The target is acyl carrier protein from Nocardia tengchongensis, possibly a single domain of it: MLDVVASKTGFMADMLDENMDLEVDLGVDSIRKVEILSEIRKRVDGLPPADSPEMTEILKLKVISDISARLDELVGAPR
The starting binder is a nanobody, numbered here straight along its chain: QVQLQESGGGLVQAGGSLRLSCAASGNSISNYAMGWYRQAPGKEREFVAGIFGGDTDYADSVKGRFTISRDNAKNTVYLQMNSLKPEDTAVYYCAAVSFDYYPRYWGQGTQVTVSS

Backbone model:
Amino acid sequence: MLDVVASKTGFMADMLDENMDLEVDLGVDSIRKVEILSEIRKRVDGLPPADSPEMTEILKLKVISDISARLDELVGAPR
Amino acid sequence: QVQLQESGGGLVQAGGSLRLSCAASGNSISNYAMGWYRQAPGKEREFVAGIFGGDTDYADSVKGRFTISRDNAKNTVYLQMNSLKPEDTAVYYCAAVSFDYYPRYWGQGTQVTVSS
């Protein structure tokens, strides 16, 4: 996840921390956040459909570690 | 694929209002995060407002003055701009992006000029 955030924001990966808030600490707007999640979906199998409420609810999460943890739950969740 | 066409730009005096429209074709805007960006001469394009689902987001410089909305039946996104200032002068661009990895889609832009 940190490498995708670095790629989409222009920050160096070693300057990023999982405890950072995408909006407050990194200045990521809502459109850029969707782009980050889109790239993650390309790289990660087993996530719910793009139009699912679970995917849109991730947009309310701000901290990188919270987003990562939620994605892990969704990949491993029963259908 | 979606094609975007902005309209509603023009010349307005400071303190005035404009409403920009972004008409979409080729796909439903309900499948996209939609947004407005602007670019003043000699500056980089900057985020203005975004809408996805029922959630909206605004740049600090426009909060309280600009409102983004959409009409899924007309497949159109709007930007209501109130209390306009000369620093709002820019070309305004509509943008669309989805959770499936595709390039961000852009309109051609509409000029907004705010005179003092």
Everything that follows is computed, not measured: models generated the interfaces, and scores on those interfaces gave the predicted effects on binding.

## Trial 1: F99→L + R104→Y

Binding of the binder after F99→L + R104→Y was predicted to be on par with that of the starting design, which stayed the running best. Both mutations sat in CDR3. F99 had lain against target residues V34, L37, R41, A50, M55, T56 and L59, while its backbone hydrogen-bonded to S38. L99 kept the first four but lost M55, T56 and L59, and its backbone bonded to R41 instead. R104 had paired with target E35 but sat close to the like-charged R32; Y104 rested on I31 and E35. Relief from that repulsion may have offset the smaller greasy contact at 99, though the pair was not separated.

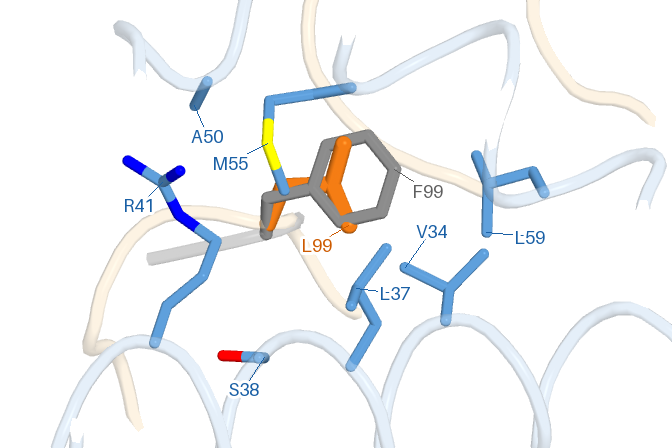
F99→L near target residues V34, L37, S38, R41, A50, M55 and L59, with the old side chain in gray, the new one in orange and the target in blue. In every panel, a dashed line is a polar contact in that particular model; some don't hold up in repeat predictions, and the text doesn't count them.

## Trial 2: D57→K + V97→L + S98→A + Y101→N

The combination D57→K + V97→L + S98→A + Y101→N was predicted to destabilize the complex severely, so the starting design was kept. In CDR2, D57 had hydrogen-bonded to the backbone of target S30. In CDR3, V97 had rested on I31, V34 and E35, S98 had made slight contact with V34 and S38, and Y101 had covered K42 while its backbone bonded to S38. The model found no arrangement of this mutant it could trust, so no new contacts can be described. Reversing the charge at 57 is one plausible cause, but four mutations came together and none can be blamed alone.

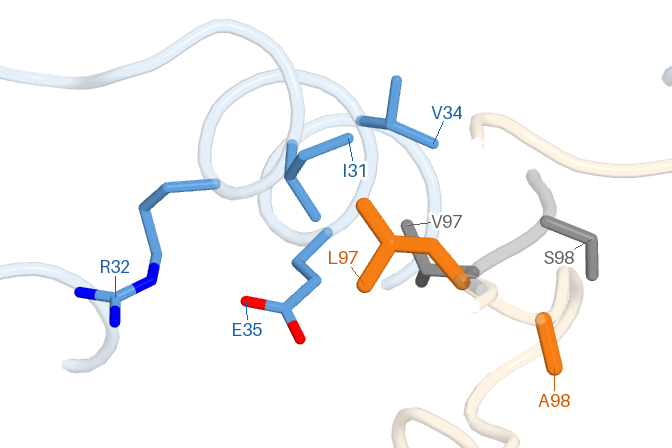
V97→L and S98→A, with the mutant laid onto the earlier design's pose, near target residues I31, R32, V34 and E35.

## Trial 3: F52→H + F99→L

In the model, F52→H + F99→L rendered the binder no more or less sticky toward the target, and the starting design remained the running best. F52, in CDR2, had lain against target T56 and L59; H52 kept only L59. In CDR3, L99 still reached V34, L37, R41, A50 and L59 but gave up M55 and T56, and its backbone hydrogen bond moved from S38 to R41. Leucine is still greasy enough to suit this patch, which may be why so little changed overall.

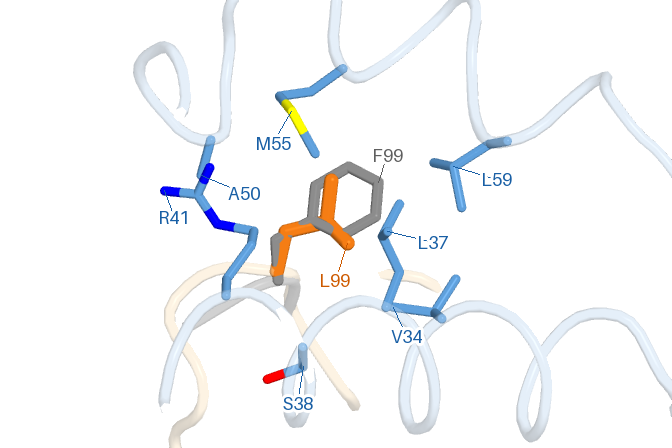
F99→L near target residues V34, L37, S38, R41, A50, M55 and L59.

## Trial 4: S98→L

With S98→L in place, predicted binding fell, and the starting design was carried on. S98 is a CDR3 residue that had only grazed target V34 and S38. The model could not settle on a reliable position for the leucine mutant, so its contacts are unknown. This was a single mutation, so the loss belongs to it. A likely reason is size: leucine is much bulkier than serine, and this spot lay close to the target.

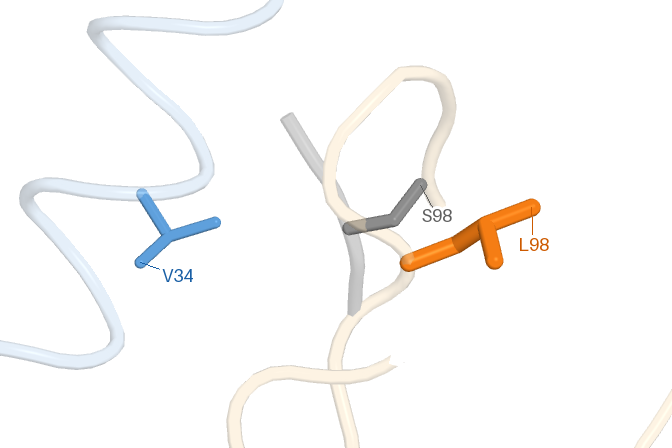
S98→L near target residue V34.

## Trial 5: F99→L + Y101→E + Y102→G + R104→Y

Binding of the binder after F99→L + Y101→E + Y102→G + R104→Y was predicted to be better than that of the running best, and this mutant took its place. All four mutations were in CDR3. L99 rested on target V34, L37, R41 and A50, with backbone hydrogen bonds to S38 and R41. Y101 had covered K42 and bonded to S38 through its backbone; E101 only brushed both. G102 gained a backbone hydrogen bond to S38. Y104 lay against I31, R32 and E35, and its side chain hydrogen-bonded to R32, backbone included. Nearby, A33 picked up I31 and F52 picked up V34.

Trading a positive charge beside R32 for a polar ring probably helped. Yet L99 and Y104 without the other two had only drawn level in trial 1, so the gain cannot be credited to them alone.

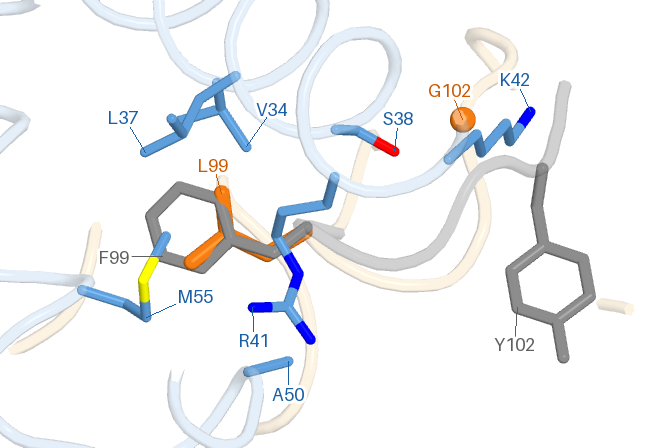
F99→L and Y102→G near target residues V34, L37, S38, R41, K42, A50 and M55.

## Trial 6: M34→V + G53→R

The pair M34→V + G53→R was predicted to stabilize the complex with the target, and it became the new running best. In CDR1, V34 of the binder touched target I31 as lightly as M34 had. In CDR2, G53 had made no lasting contact, whereas the side chain of R53 hydrogen-bonded to target T56 and to the backbone of A50. Those new polar contacts are the likelier source of the gain, although the two mutations were never tested apart.

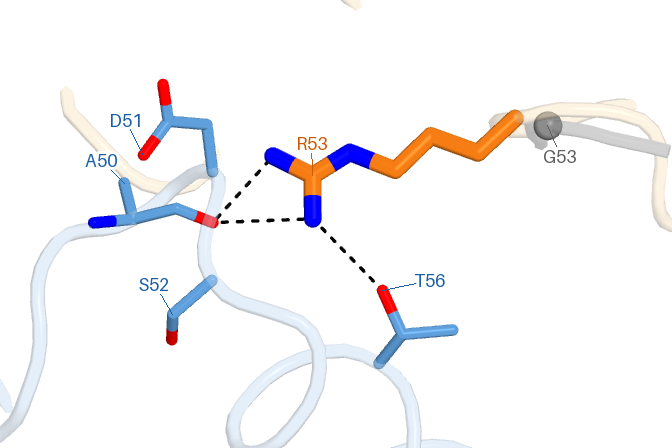
G53→R near target residues A50, D51, S52 and T56.

## Trial 7: G35→I + Y104→R

In the model, G35→I + Y104→R rendered the binder far less sticky toward the target, and the trial 6 mutant stayed the running best. G35, in CDR1, had lightly touched target I31. Y104 had covered I31, R32 and E35 and hydrogen-bonded to R32. No dependable arrangement emerged for the mutant. Bringing arginine back put a positive charge near R32 again, which may have hurt. The starting design had tolerated R104, however, so the bulkier I35 may share the blame.

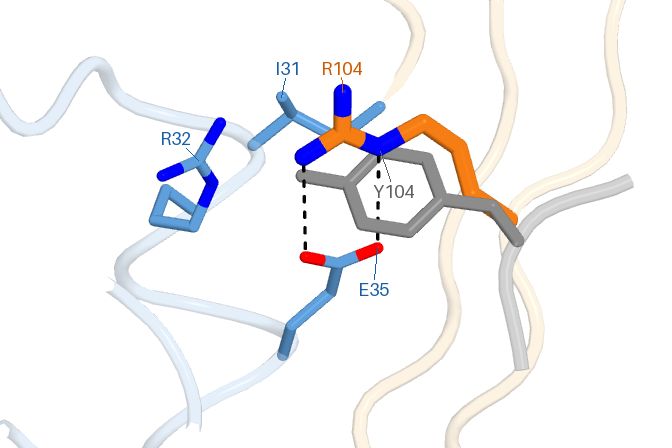
Y104→R near target residues I31, R32 and E35.

## Trial 8: E101→I

With E101→I in place, predicted binding fell, and the mutation was not kept. At this CDR3 position, glutamate and isoleucine both made only slight contact with target S38. The visible losses were elsewhere: A33 let go of I31, and Y104 lost its hydrogen bond to the side chain of R32. As the only mutation, E101→I accounts for the drop. Perhaps a greasy side chain suited this polar edge, near S38 and K42, less well than a charged one.

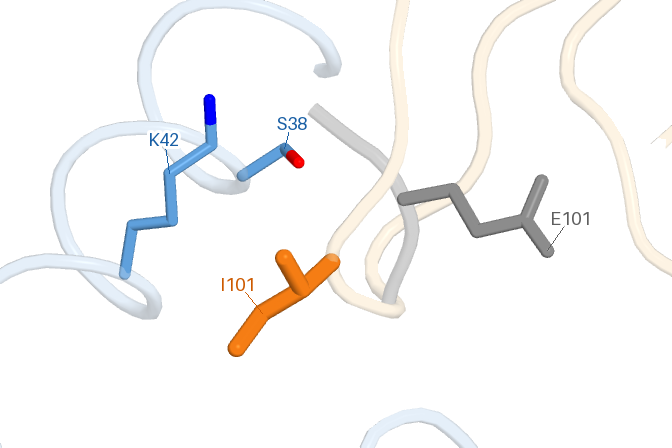
E101→I near target residues S38 and K42, with the old binder laid onto the new pose.

## Trial 9: R53→Y + G54→T + V97→A + G102→P

Binding of the binder after R53→Y + G54→T + V97→A + G102→P was predicted to be worse than that of the running best, which therefore stood. In CDR2, Y53 made no lasting contact, so both of R53's hydrogen bonds, to target T56 and the A50 backbone, were gone. T54 was as idle as G54. In CDR3, A97 kept V34 but lost E35, while P102 now lay against K42. Y37 gained I31, F52 gained T56 and the backbone of L99 bonded to R41, but A33 lost I31, D57 lost its hydrogen bond to S30, and Y104 lost one to R32. The missing arginine bonds may have mattered most, though the four mutations cannot be untangled.

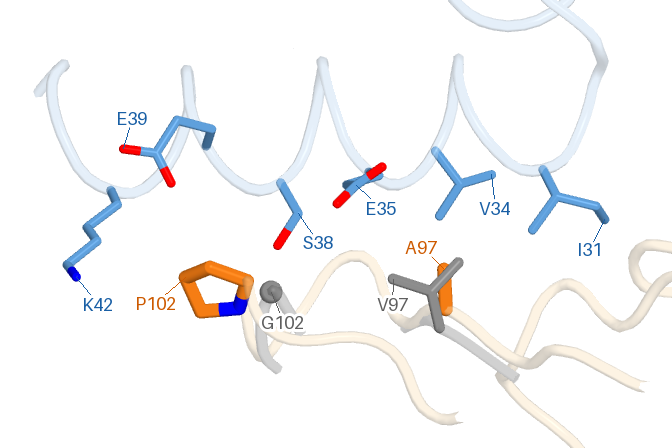
V97→A and G102→P near target residues I31, V34, E35, S38, E39 and K42.

## Trial 10: P103→R

The mutation P103→R was predicted to stabilize the complex with the target, and this mutant became the running best. P103, in CDR3, had grazed target K42; R103 made no lasting contact at all. Around it, L99 gained S38 but lost R41, the backbone of E101 gained a hydrogen bond to K42, the backbone of S98 lost one to S38, and A33 lost I31. The gain belongs to this one mutation, but such a mixed exchange of contacts does not explain it.

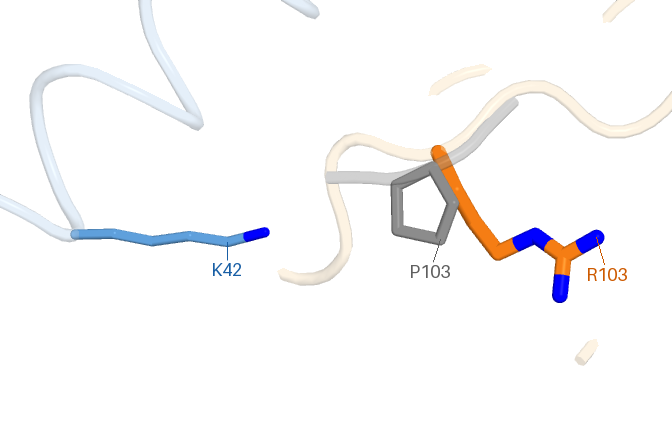
P103→R near target residue K42.

## Trial 11: G50→N + S98→N + D100→S + E101→F

In the model, G50→N + S98→N + D100→S + E101→F rendered the binder far less sticky toward the target, and the trial 10 mutant was retained. In CDR2, G50 had lightly touched target S30 and I31. In CDR3, S98 had brushed V34 and S38, D100 had brushed S38 and A50, and the backbone of E101 had hydrogen-bonded to K42. The mutant gave no trustworthy arrangement to compare. Added bulk at 50 and 98, both close to the target, may have contributed, but the mutations were not tested singly.

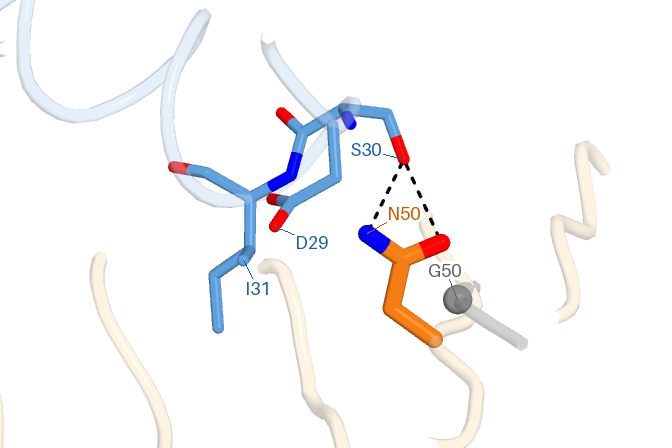
G50→N near target residues D29, S30 and I31.

## Trial 12: G35→A + D55→R + S98→A + L99→I

With G35→A + D55→R + S98→A + L99→I in place, predicted binding fell sharply, and the running best did not change. G35 had lightly met target I31, D55 in CDR2 had touched T56 and K60, and S98 had grazed V34 and S38. L99 had been the substantial contact, resting on V34, L37, S38 and A50 with a backbone hydrogen bond to S38. The model offered no reliable replacement for any of these. Arginine at 55 would have brought a positive charge toward K60, a possible source of repulsion, but the four effects stayed mixed.

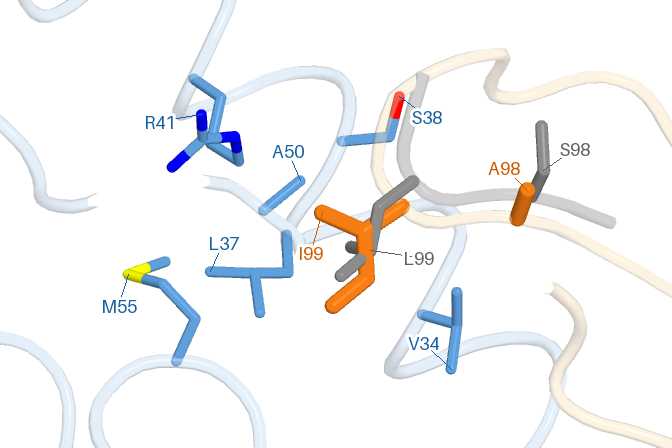
S98→A and L99→I near target residues V34, L37, S38, R41, A50 and M55.

## Trial 13: A33→Y

Binding of the binder after A33→Y was predicted to be far worse than that of the running best, so A33 was kept. In CDR1, A33 had rested on target V34. Y33 kept that contact and added L59, but F52 lost both V34 and L59, and R53 lost its hydrogen bond to the backbone of A50. The large ring probably took over space that F52 had been using. Here a single mutation carried the whole loss, even though the new residue itself touched more of the target.

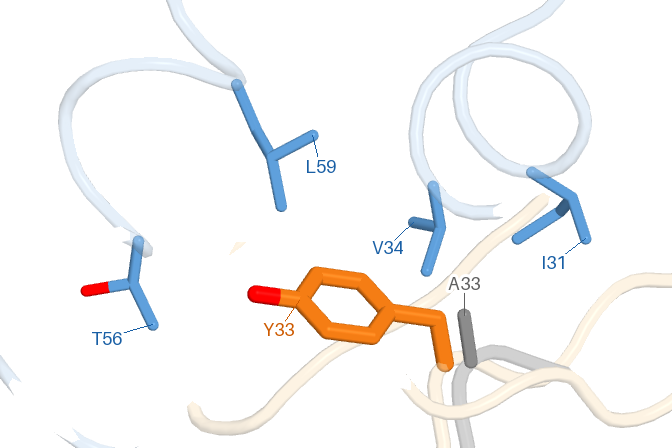
A33→Y near target residues I31, V34, T56 and L59.

## Trial 14: G35→D + L99→M

The pair G35→D + L99→M was predicted to destabilize the complex badly, and the trial 10 mutant stayed in front. G35 had lightly touched target I31, and L99 had covered V34, L37, S38 and A50 while its backbone bonded to S38. No credible arrangement was found for the mutant. A charged aspartate beside greasy I31 is an unfavorable match and may have contributed, but the share due to methionine remains unknown.

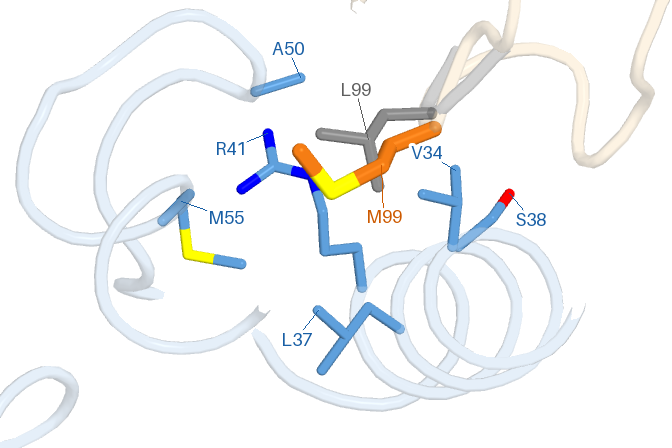
L99→M near target residues V34, L37, S38, R41, A50 and M55.

## Trial 15: G50→M + V97→G + L99→G + Y104→I

In the model, G50→M + V97→G + L99→G + Y104→I rendered the binder far less sticky toward the target, and it was set aside. G50 had lightly touched target S30 and I31. V97 had lain against I31, V34 and E35, L99 against V34, L37, S38 and A50, and Y104 against I31, R32 and E35 with hydrogen bonds to R32. The mutant yielded no dependable pose. Glycine has no side chain to offer a greasy surface, so losing both V97 and L99 probably hurt, although the mutations acted together.

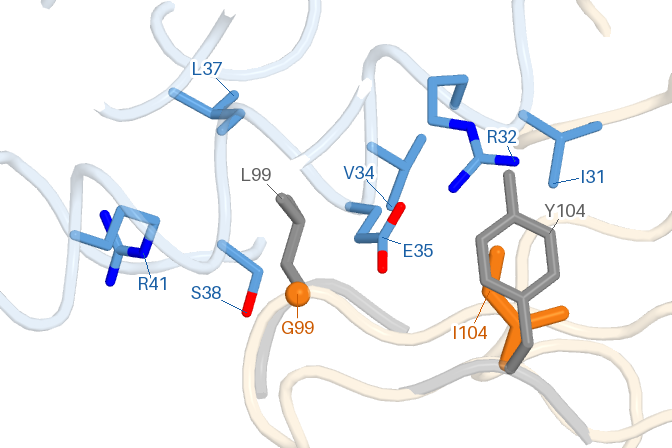
L99→G and Y104→I, with the mutant laid onto the earlier design's pose, near target residues I31, R32, V34, E35, L37, S38 and R41.

## Trial 16: V97→T + E101→Y

With V97→T + E101→Y in place, predicted binding fell, and the running best was unchanged. T97 held on to target V34 but lost I31 and E35. Y101 only skimmed S38 and K42, without the backbone hydrogen bond to K42 that E101 had made. A33 regained I31, while L99 lost S38. Threonine is more polar than valine and may have suited the greasy I31 and V34 less well, but the tyrosine could be equally responsible.

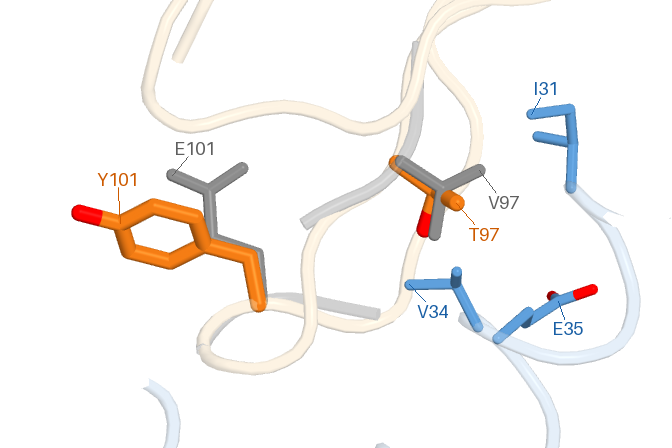
V97→T and E101→Y near target residues I31, V34 and E35.

## Trial 17: R53→L + S98→K + L99→I + Y104→R

Binding of the binder after R53→L + S98→K + L99→I + Y104→R was predicted to be far worse than that of the running best, which was kept. L53 touched target T56 but made neither of R53's hydrogen bonds. K98 grazed V34 and S38, just as S98 had. I99 rested on L37, R41 and A50, losing V34, S38 and its backbone bond. R104 formed a salt bridge with E35 but lost I31 and again sat near the like-charged R32. Y37 gained I31 and D100 gained S38 and R41, while E101 lost K42. Losing the hydrogen bonds of both R53 and Y104 likely weighed heavily, though no single mutation can be blamed.

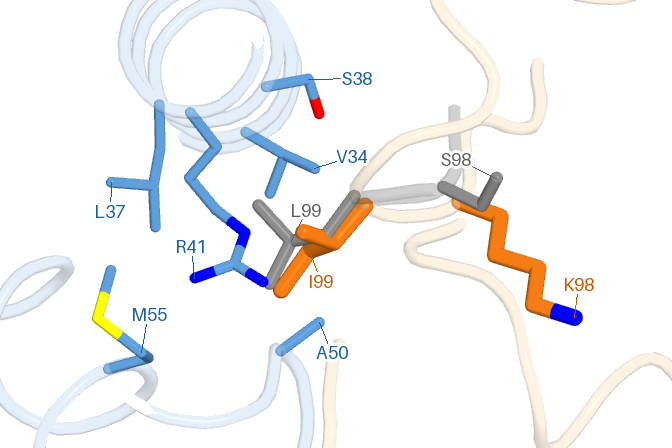
S98→K and L99→I near target residues V34, L37, S38, R41, A50 and M55.

## Trial 18: D57→E

The mutation D57→E was predicted to leave the complex with the target unchanged, and the trial 10 mutant remained the running best. D57 had hydrogen-bonded to target S30 and rested on it. E57 did the same and added a bond to the S30 backbone, while A33 regained I31. But E57 also came near the like-charged E23, and that repulsion may have cancelled the gains.

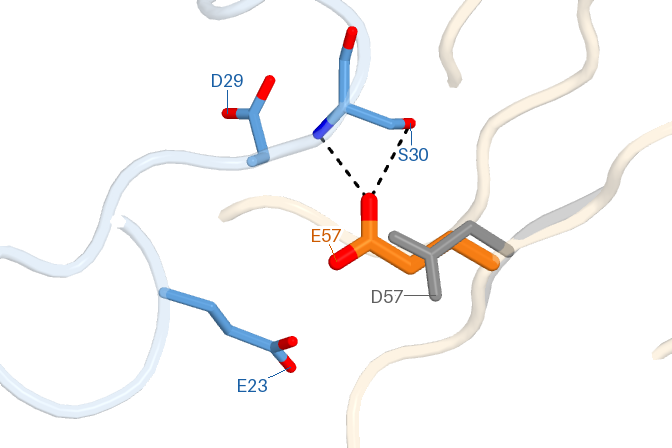
D57→E near target residues E23, D29 and S30.

## The overall best

The best design overall was the trial 10 mutant, predicted to bind far better than the starting design, with moderate confidence in its modelled interface: QVQLQESGGGLVQAGGSLRLSCAASGNSISNYAVGWYRQAPGKEREFVAGIFRGDTDYADSVKGRFTISRDNAKNTVYLQMNSLKPEDTAVYYCAAVSLDEGRYYWGQGTQVTVSS

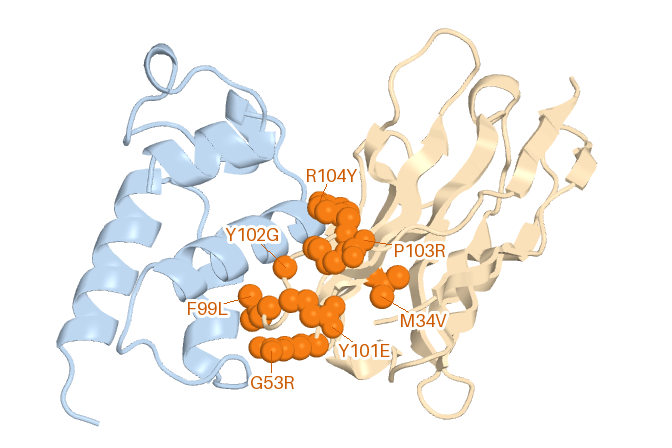
The whole final complex, with the target in pale blue, the binder in pale orange and the side chains that differ from the start as orange spheres.

## What this target wants from a binder

The predictions favor a greasy CDR3 core set against target V34 and its neighbors. Leucine at 99 served well and phenylalanine was comparable; isoleucine, methionine and glycine appeared only in mutants that fared far worse, always with other mutations. Valine at 97 is the safe choice, since every mutant that changed it lost ground.

Around that core, the predictions favor polar groups matched to the target. Y104 suits R32 and E35, and arginine there risks repulsion from R32. R53 reaches T56 and the A50 backbone. An acidic residue at 57 suits S30, with aspartate and glutamate level. Glutamate at 101 beat isoleucine in a direct test. R103 helped for reasons the contacts do not show.

Finally, keep the close-fitting positions small: A33 and S98 each lost out to a bulkier residue when changed alone, and G35 and G50 changed only in mutants that failed badly. The predictions advise against added bulk there, positive charge near R32, and giving up the hydrogen bonds of R53 or Y104.